Interviewer: The target is the energy transducer TonB from Gluconobacter japonicus, and the binder is an antibody Fv.

Target sequence: MACVCLMQVLGGFWYFHHQNDSRANRRASINWALTPAMKYPKNLLLRQVQDRVSLTCQVDPTGYAHGCHITDGRYMEFNQTALVFVEHAIFNPALQNGHPVKDDHYTLHINFRVK

Starting design: VH: EVQLVESGGGLVQPGGSLRLSCAASGFTLSLSQMNWVRQAPGKGLEWVGEIRHDDPEVTTHYAESVKGRFTISRDDSKNSLYLQMNSLKTEDTAVYYCARVEFAVSGPRSNSLYLDPWGQGTTVTVSS VL: DIVMTQTPLSLSVTPGQPASISCKSSQSLLSNGRYNYFNWVLQKPGQSPQRLIYEASNRASGVPDRFSGSGSGTDFTLKISRVEAEDVGVYYCMQLLELLTFGQGTKLEIK

In silico complex, binder last:
Amino acid sequence: MACVCLMQVLGGFWYFHHQNDSRANRRASINWALTPAMKYPKNLLLRQVQDRVSLTCQVDPTGYAHGCHITDGRYMEFNQTALVFVEHAIFNPALQNGHPVKDDHYTLHINFRVK
Amino acid sequence: EVQLVESGGGLVQPGGSLRLSCAASGFTLSLSQMNWVRQAPGKGLEWVGEIRHDDPEVTTHYAESVKGRFTISRDDSKNSLYLQMNSLKTEDTAVYYCARVEFAVSGPRSNSLYLDPWGQGTTVTVSS
Amino acid sequence: DIVMTQTPLSLSVTPGQPASISCKSSQSLLSNGRYNYFNWVLQKPGQSPQRLIYEASNRASGVPDRFSGSGSGTDFTLKISRVEAEDVGVYYCMQLLELLTFGQGTKLEIK
Repeated sequence: MACVCLMQVLGGFWYFHHQNDSRANRRASINWALTPAMKYPKNLLLRQVQDRVSLTCQVDPTGYAHGCHITDGRYMEFNQTALVFVEHAIFNPALQNGHPVKDDHYTLHINFRVK
Repeated sequence: EVQLVESGGGLVQPGGSLRLSCAASGFTLSLSQMNWVRQAPGKGLEWVGEIRHDDPEVTTHYAESVKGRFTISRDDSKNSLYLQMNSLKTEDTAVYYCARVEFAVSGPRSNSLYLDPWGQGTTVTVSS
Repeated sequence: DIVMTQTPLSLSVTPGQPASISCKSSQSLLSNGRYNYFNWVLQKPGQSPQRLIYEASNRASGVPDRFSGSGSGTDFTLKISRVEAEDVGVYYCMQLLELLTFGQGTKLEIK
């Protein structure tokens, strides 16, 4: 019973524990199945504004981002949308020898494009 | 313009080695998630491996069919991606493409991951 | 790994007639009840693959209105309302929810 509840709250984490190889090494990556979606800022969409936003974070061993900051981006609304997204993202944490570790430098690029 | 160009393909004997290159222009390769994808003659697309992150360590993953024999790396000063292929087998005969993963927010309702651009490919032939 | 299964594997169509290609994934590609991390890619003869449809139903830039994608979760369909000679090639479905995998491809030919 407790494992089922823990799996639901920490779904990506449980998956890693069941599939850990004691030799596995990897960097952090977004768990796209569990991560809340991003919306195009309405006012920028209406004006057909586009941009590419870049940001950097640290990702902790439990799969959450910290210390995120914009490294490239021209519009405040896009930048804030990107920061909110990544700060609520659920990550597959980095592994060192099969064990979750902090990733000190996770980078994401987001393309805001009008279709 | 954003572009990828593969090179380094050729004819090699089973058990041999070959190094493929993928030169990027119009974007910073080390800041992108990149994939190698191959296509055997008359066959479909097959994922070979991926490389992610720009600093200071990189994450790589490989298809089981190439794990232990192929190594993906990059050279940031040349904005280039590499595929080192060792212990080549005849079943490794294929056109090899590099492709960039892009995360895009498009229009009011689209969060998407896709491959764009693709390179034009380089041909590897492994035969006696 | 997520297995992507396409049907048919080959399709021969008279110009002007419709075509339909199906793709099924071994597990749901749906995120947040809304977003499918599913794409269609076209490889024309002698060319590298190129984007066709992203997020199951959105046409990539430059793709004609006669192409449409639909479906969600595990079942996806690509339709061409009127096939033209330039549509010849191999159509692949693919997913990026996890490690990249492709369908087997559907070769479209003109009768």

Where does the antibody sit?

Designer: Against a long target loop containing W32 and M38, and a strand near the target's C-terminus. Numbering is sequential along each chain, and antibody residues are marked heavy or light. Every structure and binding outcome here is computed, not measured. Each mutant is compared with its parent, the best design so far.

Interviewer: Heavy F103, in CDR-H3, nestles among target W32, M38, F85 and I110, and its backbone hydrogen-bonds to target N111. How does heavy F103N change binding?

Designer: It sharply erodes predicted binding. No reliable pose emerges, probably because a small polar amide cannot replace the ring in that hydrophobic pocket.

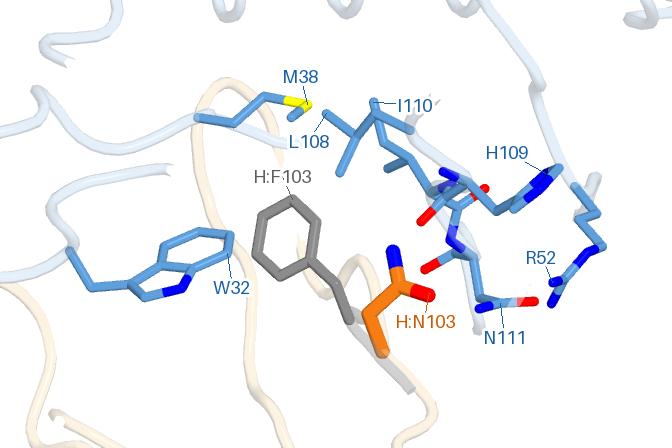
Heavy F103N overlaid on the parent's pose, with the old side chain gray, the new one orange and target residues including W32, M38 and I110 blue. Each close-up shows one of several predicted models, with close polar atoms joined by dashes; the text follows the consensus of the predictions, so the two can differ.

Interviewer: Heavy L31, in CDR-H1, touches target H109 and bonds to it through the backbone. Is heavy L31D an improvement?

Designer: No, it's predicted to be on par, so the parent stays. Aspartate keeps both interactions, suggesting they don't require leucine.

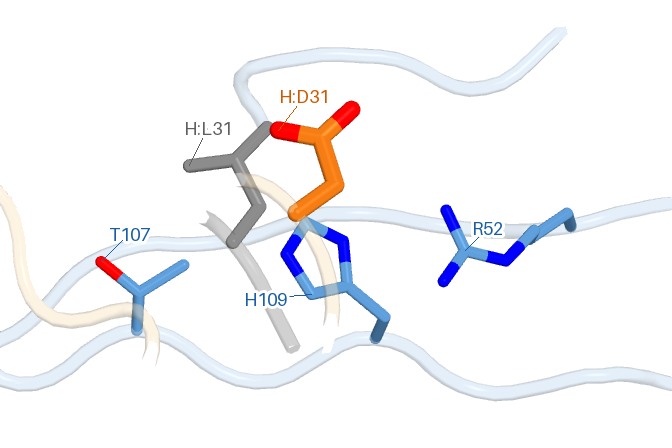
Heavy L31D with target R52, T107 and H109.

Interviewer: Heavy L113 and light L97 both lean on target W32, the latter also on A33. With heavy L113F and light L97I, does the antibody attach better?

Designer: No, it's expected to attach far less well, and finds no convincing pose. A larger ring or altered branching may spoil the fit around target W32, but neither edit can be singled out.

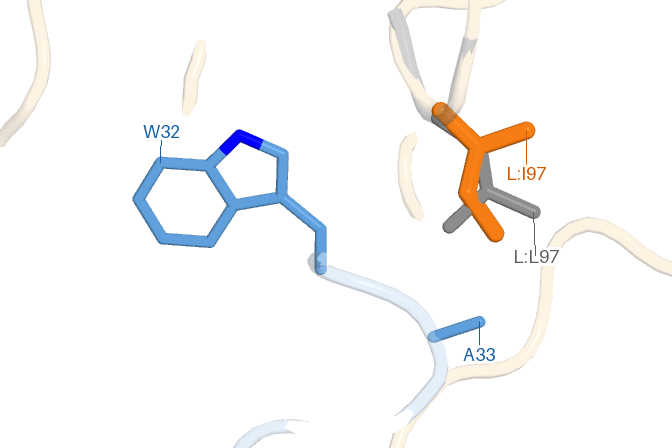
Light L97I overlaid on the parent's pose, beside target W32 and A33.

Interviewer: Light Y35, in CDR-L1, rests against target A37. Is light Y35N a gain-of-affinity edit?

Designer: Yes, predicted affinity improves greatly, and this becomes the parent. Asparagine only grazes target A37. A smaller residue may accommodate the target loop more easily, though the contacts don't explain so large a gain.

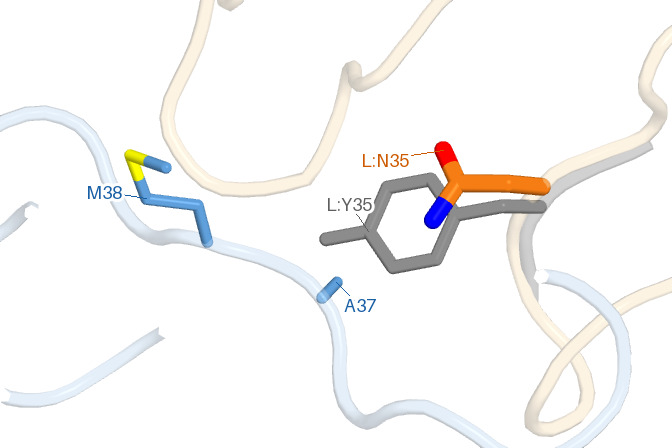
Light Y35N with target A37 and M38.

Interviewer: In this parent, heavy D54 in CDR-H2 just brushes target R27, H105, Y106 and T107. Is heavy D54Y favourable or unfavourable?

Designer: Favourable in the prediction, and it's carried forward. Tyrosine only skims target H105, but heavy D55 gains a salt bridge to target R27 and heavy R52 meets target S29, while heavy L31 leaves target H109. The benefit may come indirectly, through its neighbours.

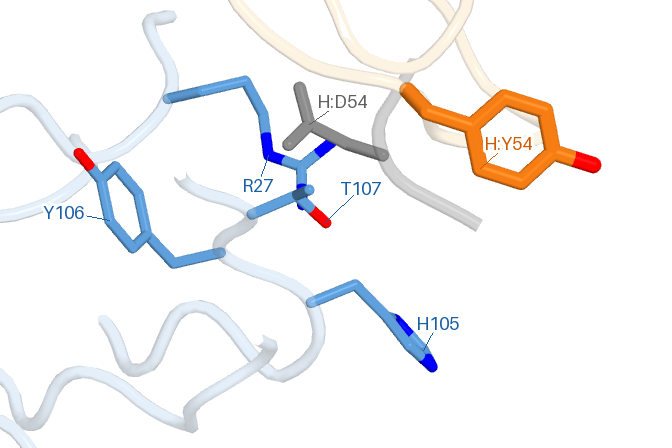
Heavy D54Y with target R27, H105, Y106 and T107.

Interviewer: Heavy L31 now lies against target T107. Suppose heavy L31D were present here. Would the binder be poorer?

Designer: Yes, poorer as modelled. Aspartate regains the contact and backbone bond with target H109, but heavy H53 loses its hydrogen bond to the target A28 backbone. That trade may be why a previously neutral edit costs something here.

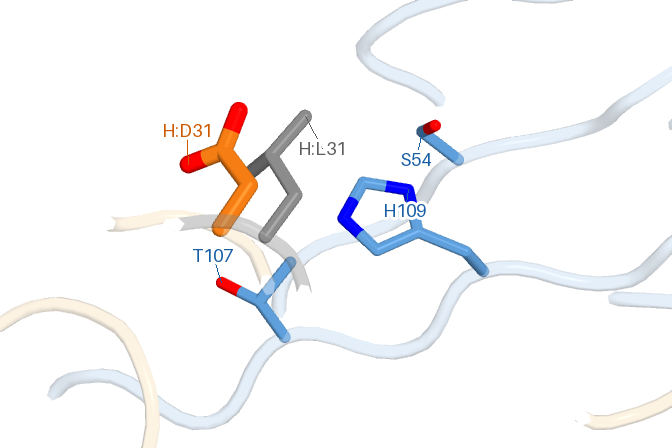
Heavy L31D with target S54, T107 and H109.

Interviewer: Heavy D55 pairs with target R27, and heavy F103 fills its hydrophobic pocket. What do heavy D55F and F103R do together?

Designer: They severely erode predicted binding, leaving no dependable pose. One removes a salt bridge and the other puts a charge among nonpolar residues, so either could contribute.

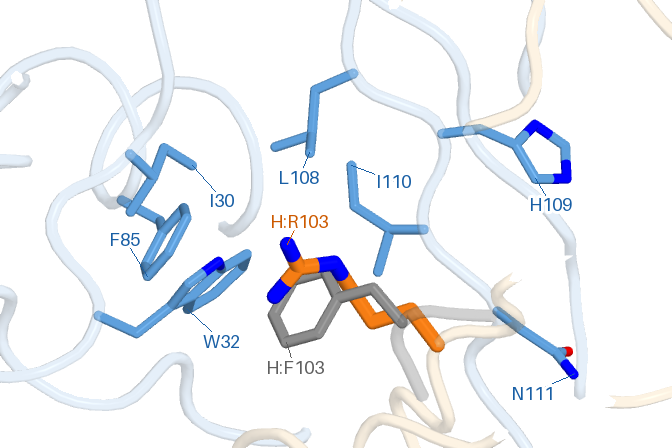
Heavy F103R overlaid on the parent's pose, near target W32, F85 and I110.

Interviewer: Heavy R109, in CDR-H3, presses against target K39, positive beside positive. Does heavy R109G improve on the parent?

Designer: No, it's a predicted step backward. Glycine makes only glancing contact with target A37, M38 and K39. Elsewhere, heavy D55 loses target R27 and heavy H53 loses target A28, which may outweigh any relief from repulsion.

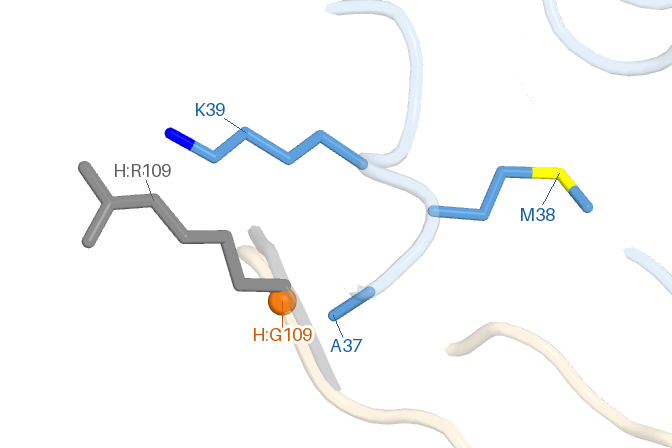
Heavy R109G with target A37, M38 and K39.

Interviewer: The parent still has heavy L31 on target T107 and heavy R109 by target K39. Does it attach better with heavy L31D and R109G combined?

Designer: Yes, it's predicted to attach better, and both are kept, although each alone hurts this same parent. Aspartate contacts target T107 and H109, while glycine brushes target A37 through Y40. Heavy S106 and G107 gain hydrogen bonds to the backbone of target R113 and V114, respectively. Glycine may let CDR-H3 settle further along the target, but why both edits are needed is unclear.

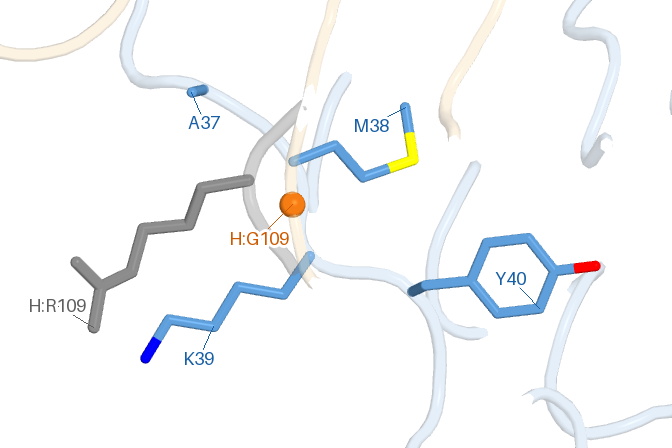
Heavy R109G with target A37, M38, K39 and Y40.

Interviewer: Heavy F103 remains in its pocket, and light S31 touches target A33. Do heavy F103V and light S31A raise affinity?

Designer: No, they reduce predicted affinity. Alanine keeps target A33. Valine keeps the backbone bonds and target W32 but no longer reaches M38, F85 or I110, and heavy E102 loses its salt bridge to target R52. An underfilled pocket is plausible, though the edits aren't separated.

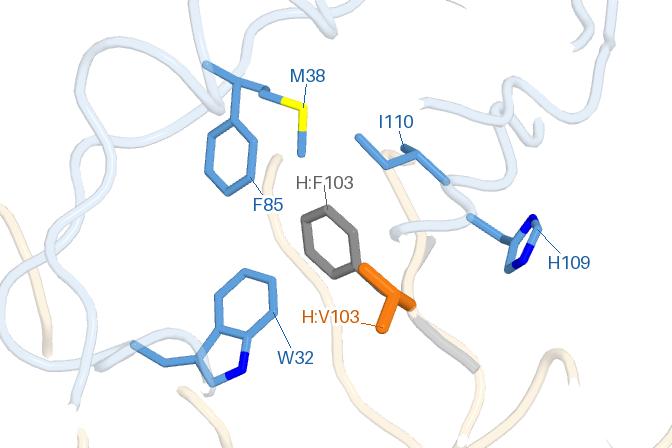
Heavy F103V with target W32, M38, F85 and I110.

Interviewer: Heavy R100 sits near the like-charged target R52, while heavy E102 forms a salt bridge with that target arginine and bonds to target N111. Is the swap, heavy R100E with E102R, favourable?

Designer: Strongly unfavourable, by prediction. The new glutamate finds no steady target partner, and the new arginine scarcely reaches target N111. The pair's net charge is unchanged, so placement of the acid seems to matter.

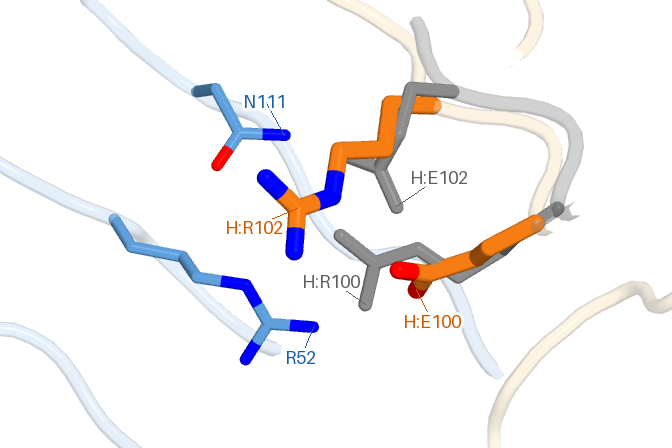
Heavy R100E and E102R with target R52 and N111.

Interviewer: Heavy S106 bonds to the target R113 backbone and touches target K115. Heavy N111 lies on target A37 and M38, bonding to the latter's backbone. Would heavy S106L with N111Y make a poorer binder?

Designer: Yes, a far poorer one is predicted, with no trustworthy pose. Both edits put bulk where small polar residues meet the target backbone, probably sacrificing hydrogen bonds and crowding the fit.

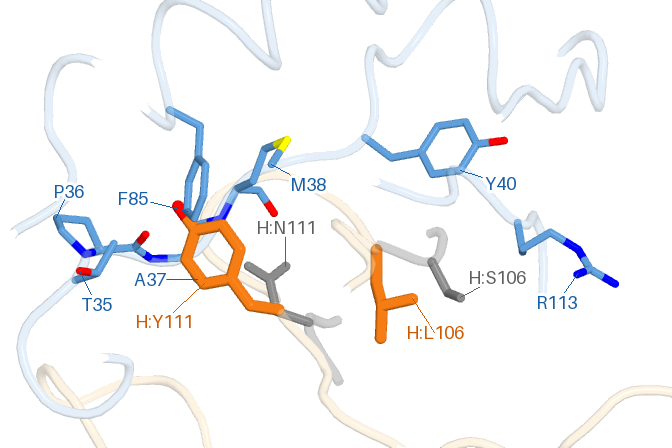
Heavy S106L and N111Y overlaid on the parent's pose, near target A37, M38 and R113.

Interviewer: Return to heavy F103, amid target W32, M38, F85 and I110. How does heavy F103R alone affect binding?

Designer: It drastically erodes modelled binding. The pose is uncertain even with heavy D55 intact, suggesting that a charge in this pocket is damaging enough by itself.

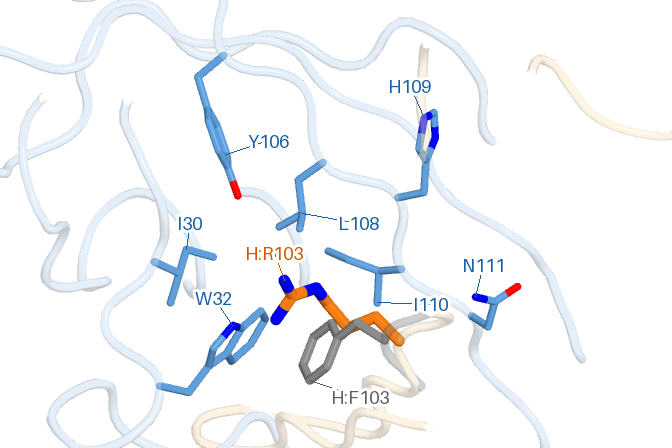
Heavy F103R overlaid on the parent's pose, near target W32, L108 and I110.

Interviewer: Heavy D31 contacts target T107 and H109, and light Y37 rests on target W32. Is heavy D31T with light Y37W an improvement?

Designer: No, it's a large predicted step backward. Threonine touches target T107 and hydrogen-bonds to H109, and tryptophan still meets target W32. However, heavy S106 loses target K115 and heavy G107 loses target V114. CDR-H3 may be displaced, but the contacts don't reveal which edit is responsible.

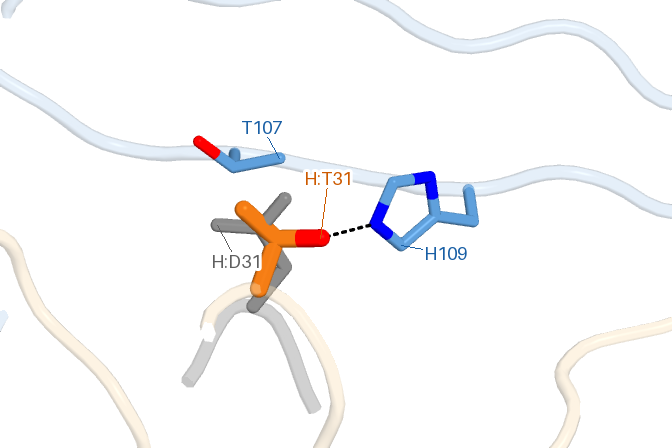
Heavy D31T with target T107 and H109.

Interviewer: Heavy V105 tucks against target M38, Y40 and F112, pairing its backbone with target N111 and R113. After heavy V105R, does the antibody attach better?

Designer: No, it's expected to attach much less well, and no clear pose remains. Arginine is probably too long and too charged for this hydrophobic recess.

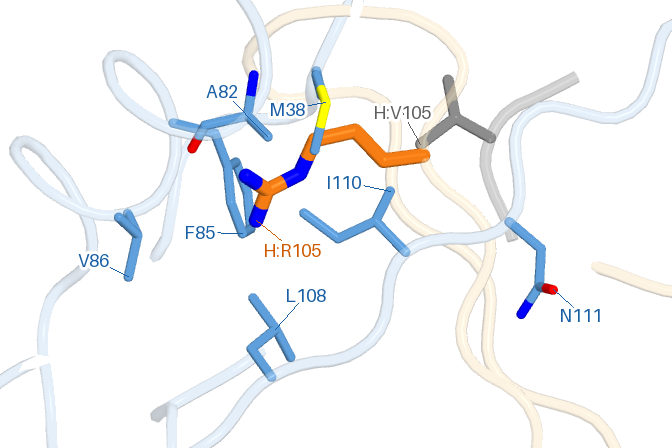
Heavy V105R overlaid on the parent's pose, near target M38, F85 and I110.

Interviewer: With heavy V105 in that recess and light S31 on target A33, do heavy V105I and light S31Y gain affinity?

Designer: No, computed affinity falls steeply, and the antibody sits differently. Isoleucine now meets target P36 and H88, while tyrosine touches target L34 and I90 and hydrogen-bonds to target N31 and N92. Extra bulk at either position may dislodge the original arrangement.

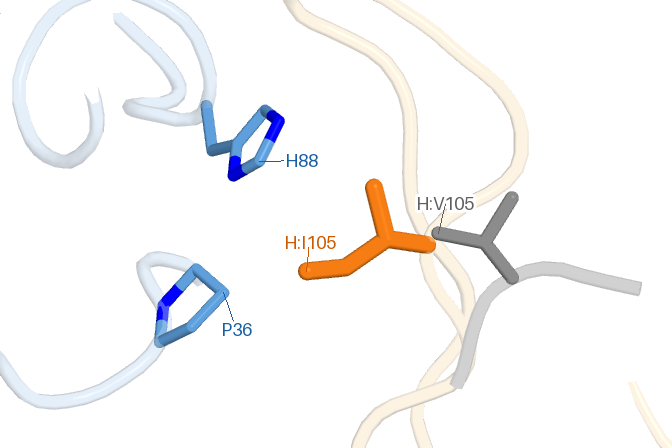
Heavy V105I with target P36 and H88, the parent overlaid on the new pose.

Interviewer: Which design comes out best overall?

Designer: The one carrying light Y35N and heavy D54Y, L31D and R109G. Its interface is confidently modelled, and its predicted binding is far better than the start's.

Final design: VH: EVQLVESGGGLVQPGGSLRLSCAASGFTLSDSQMNWVRQAPGKGLEWVGEIRHYDPEVTTHYAESVKGRFTISRDDSKNSLYLQMNSLKTEDTAVYYCARVEFAVSGPGSNSLYLDPWGQGTTVTVSS VL: DIVMTQTPLSLSVTPGQPASISCKSSQSLLSNGRNNYFNWVLQKPGQSPQRLIYEASNRASGVPDRFSGSGSGTDFTLKISRVEAEDVGVYYCMQLLELLTFGQGTKLEIK

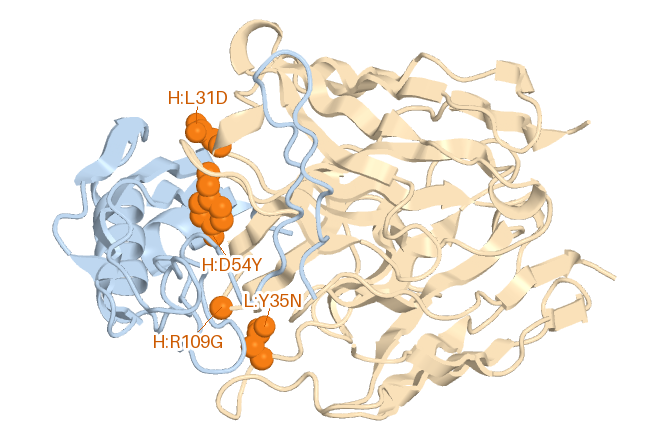
The whole final complex, with the target pale blue, the binder pale orange and side chains that differ from the start as orange spheres.

Interviewer: What does this target want from a binder?

Designer: The predictions favour a CDR-H3 that pairs its backbone with the target's C-terminal strand, with phenylalanine at heavy 103 and a compact valine at heavy 105 filling hydrophobic pockets. They favour an acid at heavy 102 facing target R52, and small polar residues at heavy 106 and 111 for bonding to the target backbone. Heavy L113, light Y37 and light L97 supply nonpolar surface around target W32.

At the edges, they prefer asparagine at light 35, tyrosine at heavy 54, and aspartate at heavy 31 together with glycine at heavy 109, so edits there need judging in combination. They argue against charged or polar side chains in the pockets, against moving the acid away from target R52 and, more tentatively, against added bulk where the fit is already close.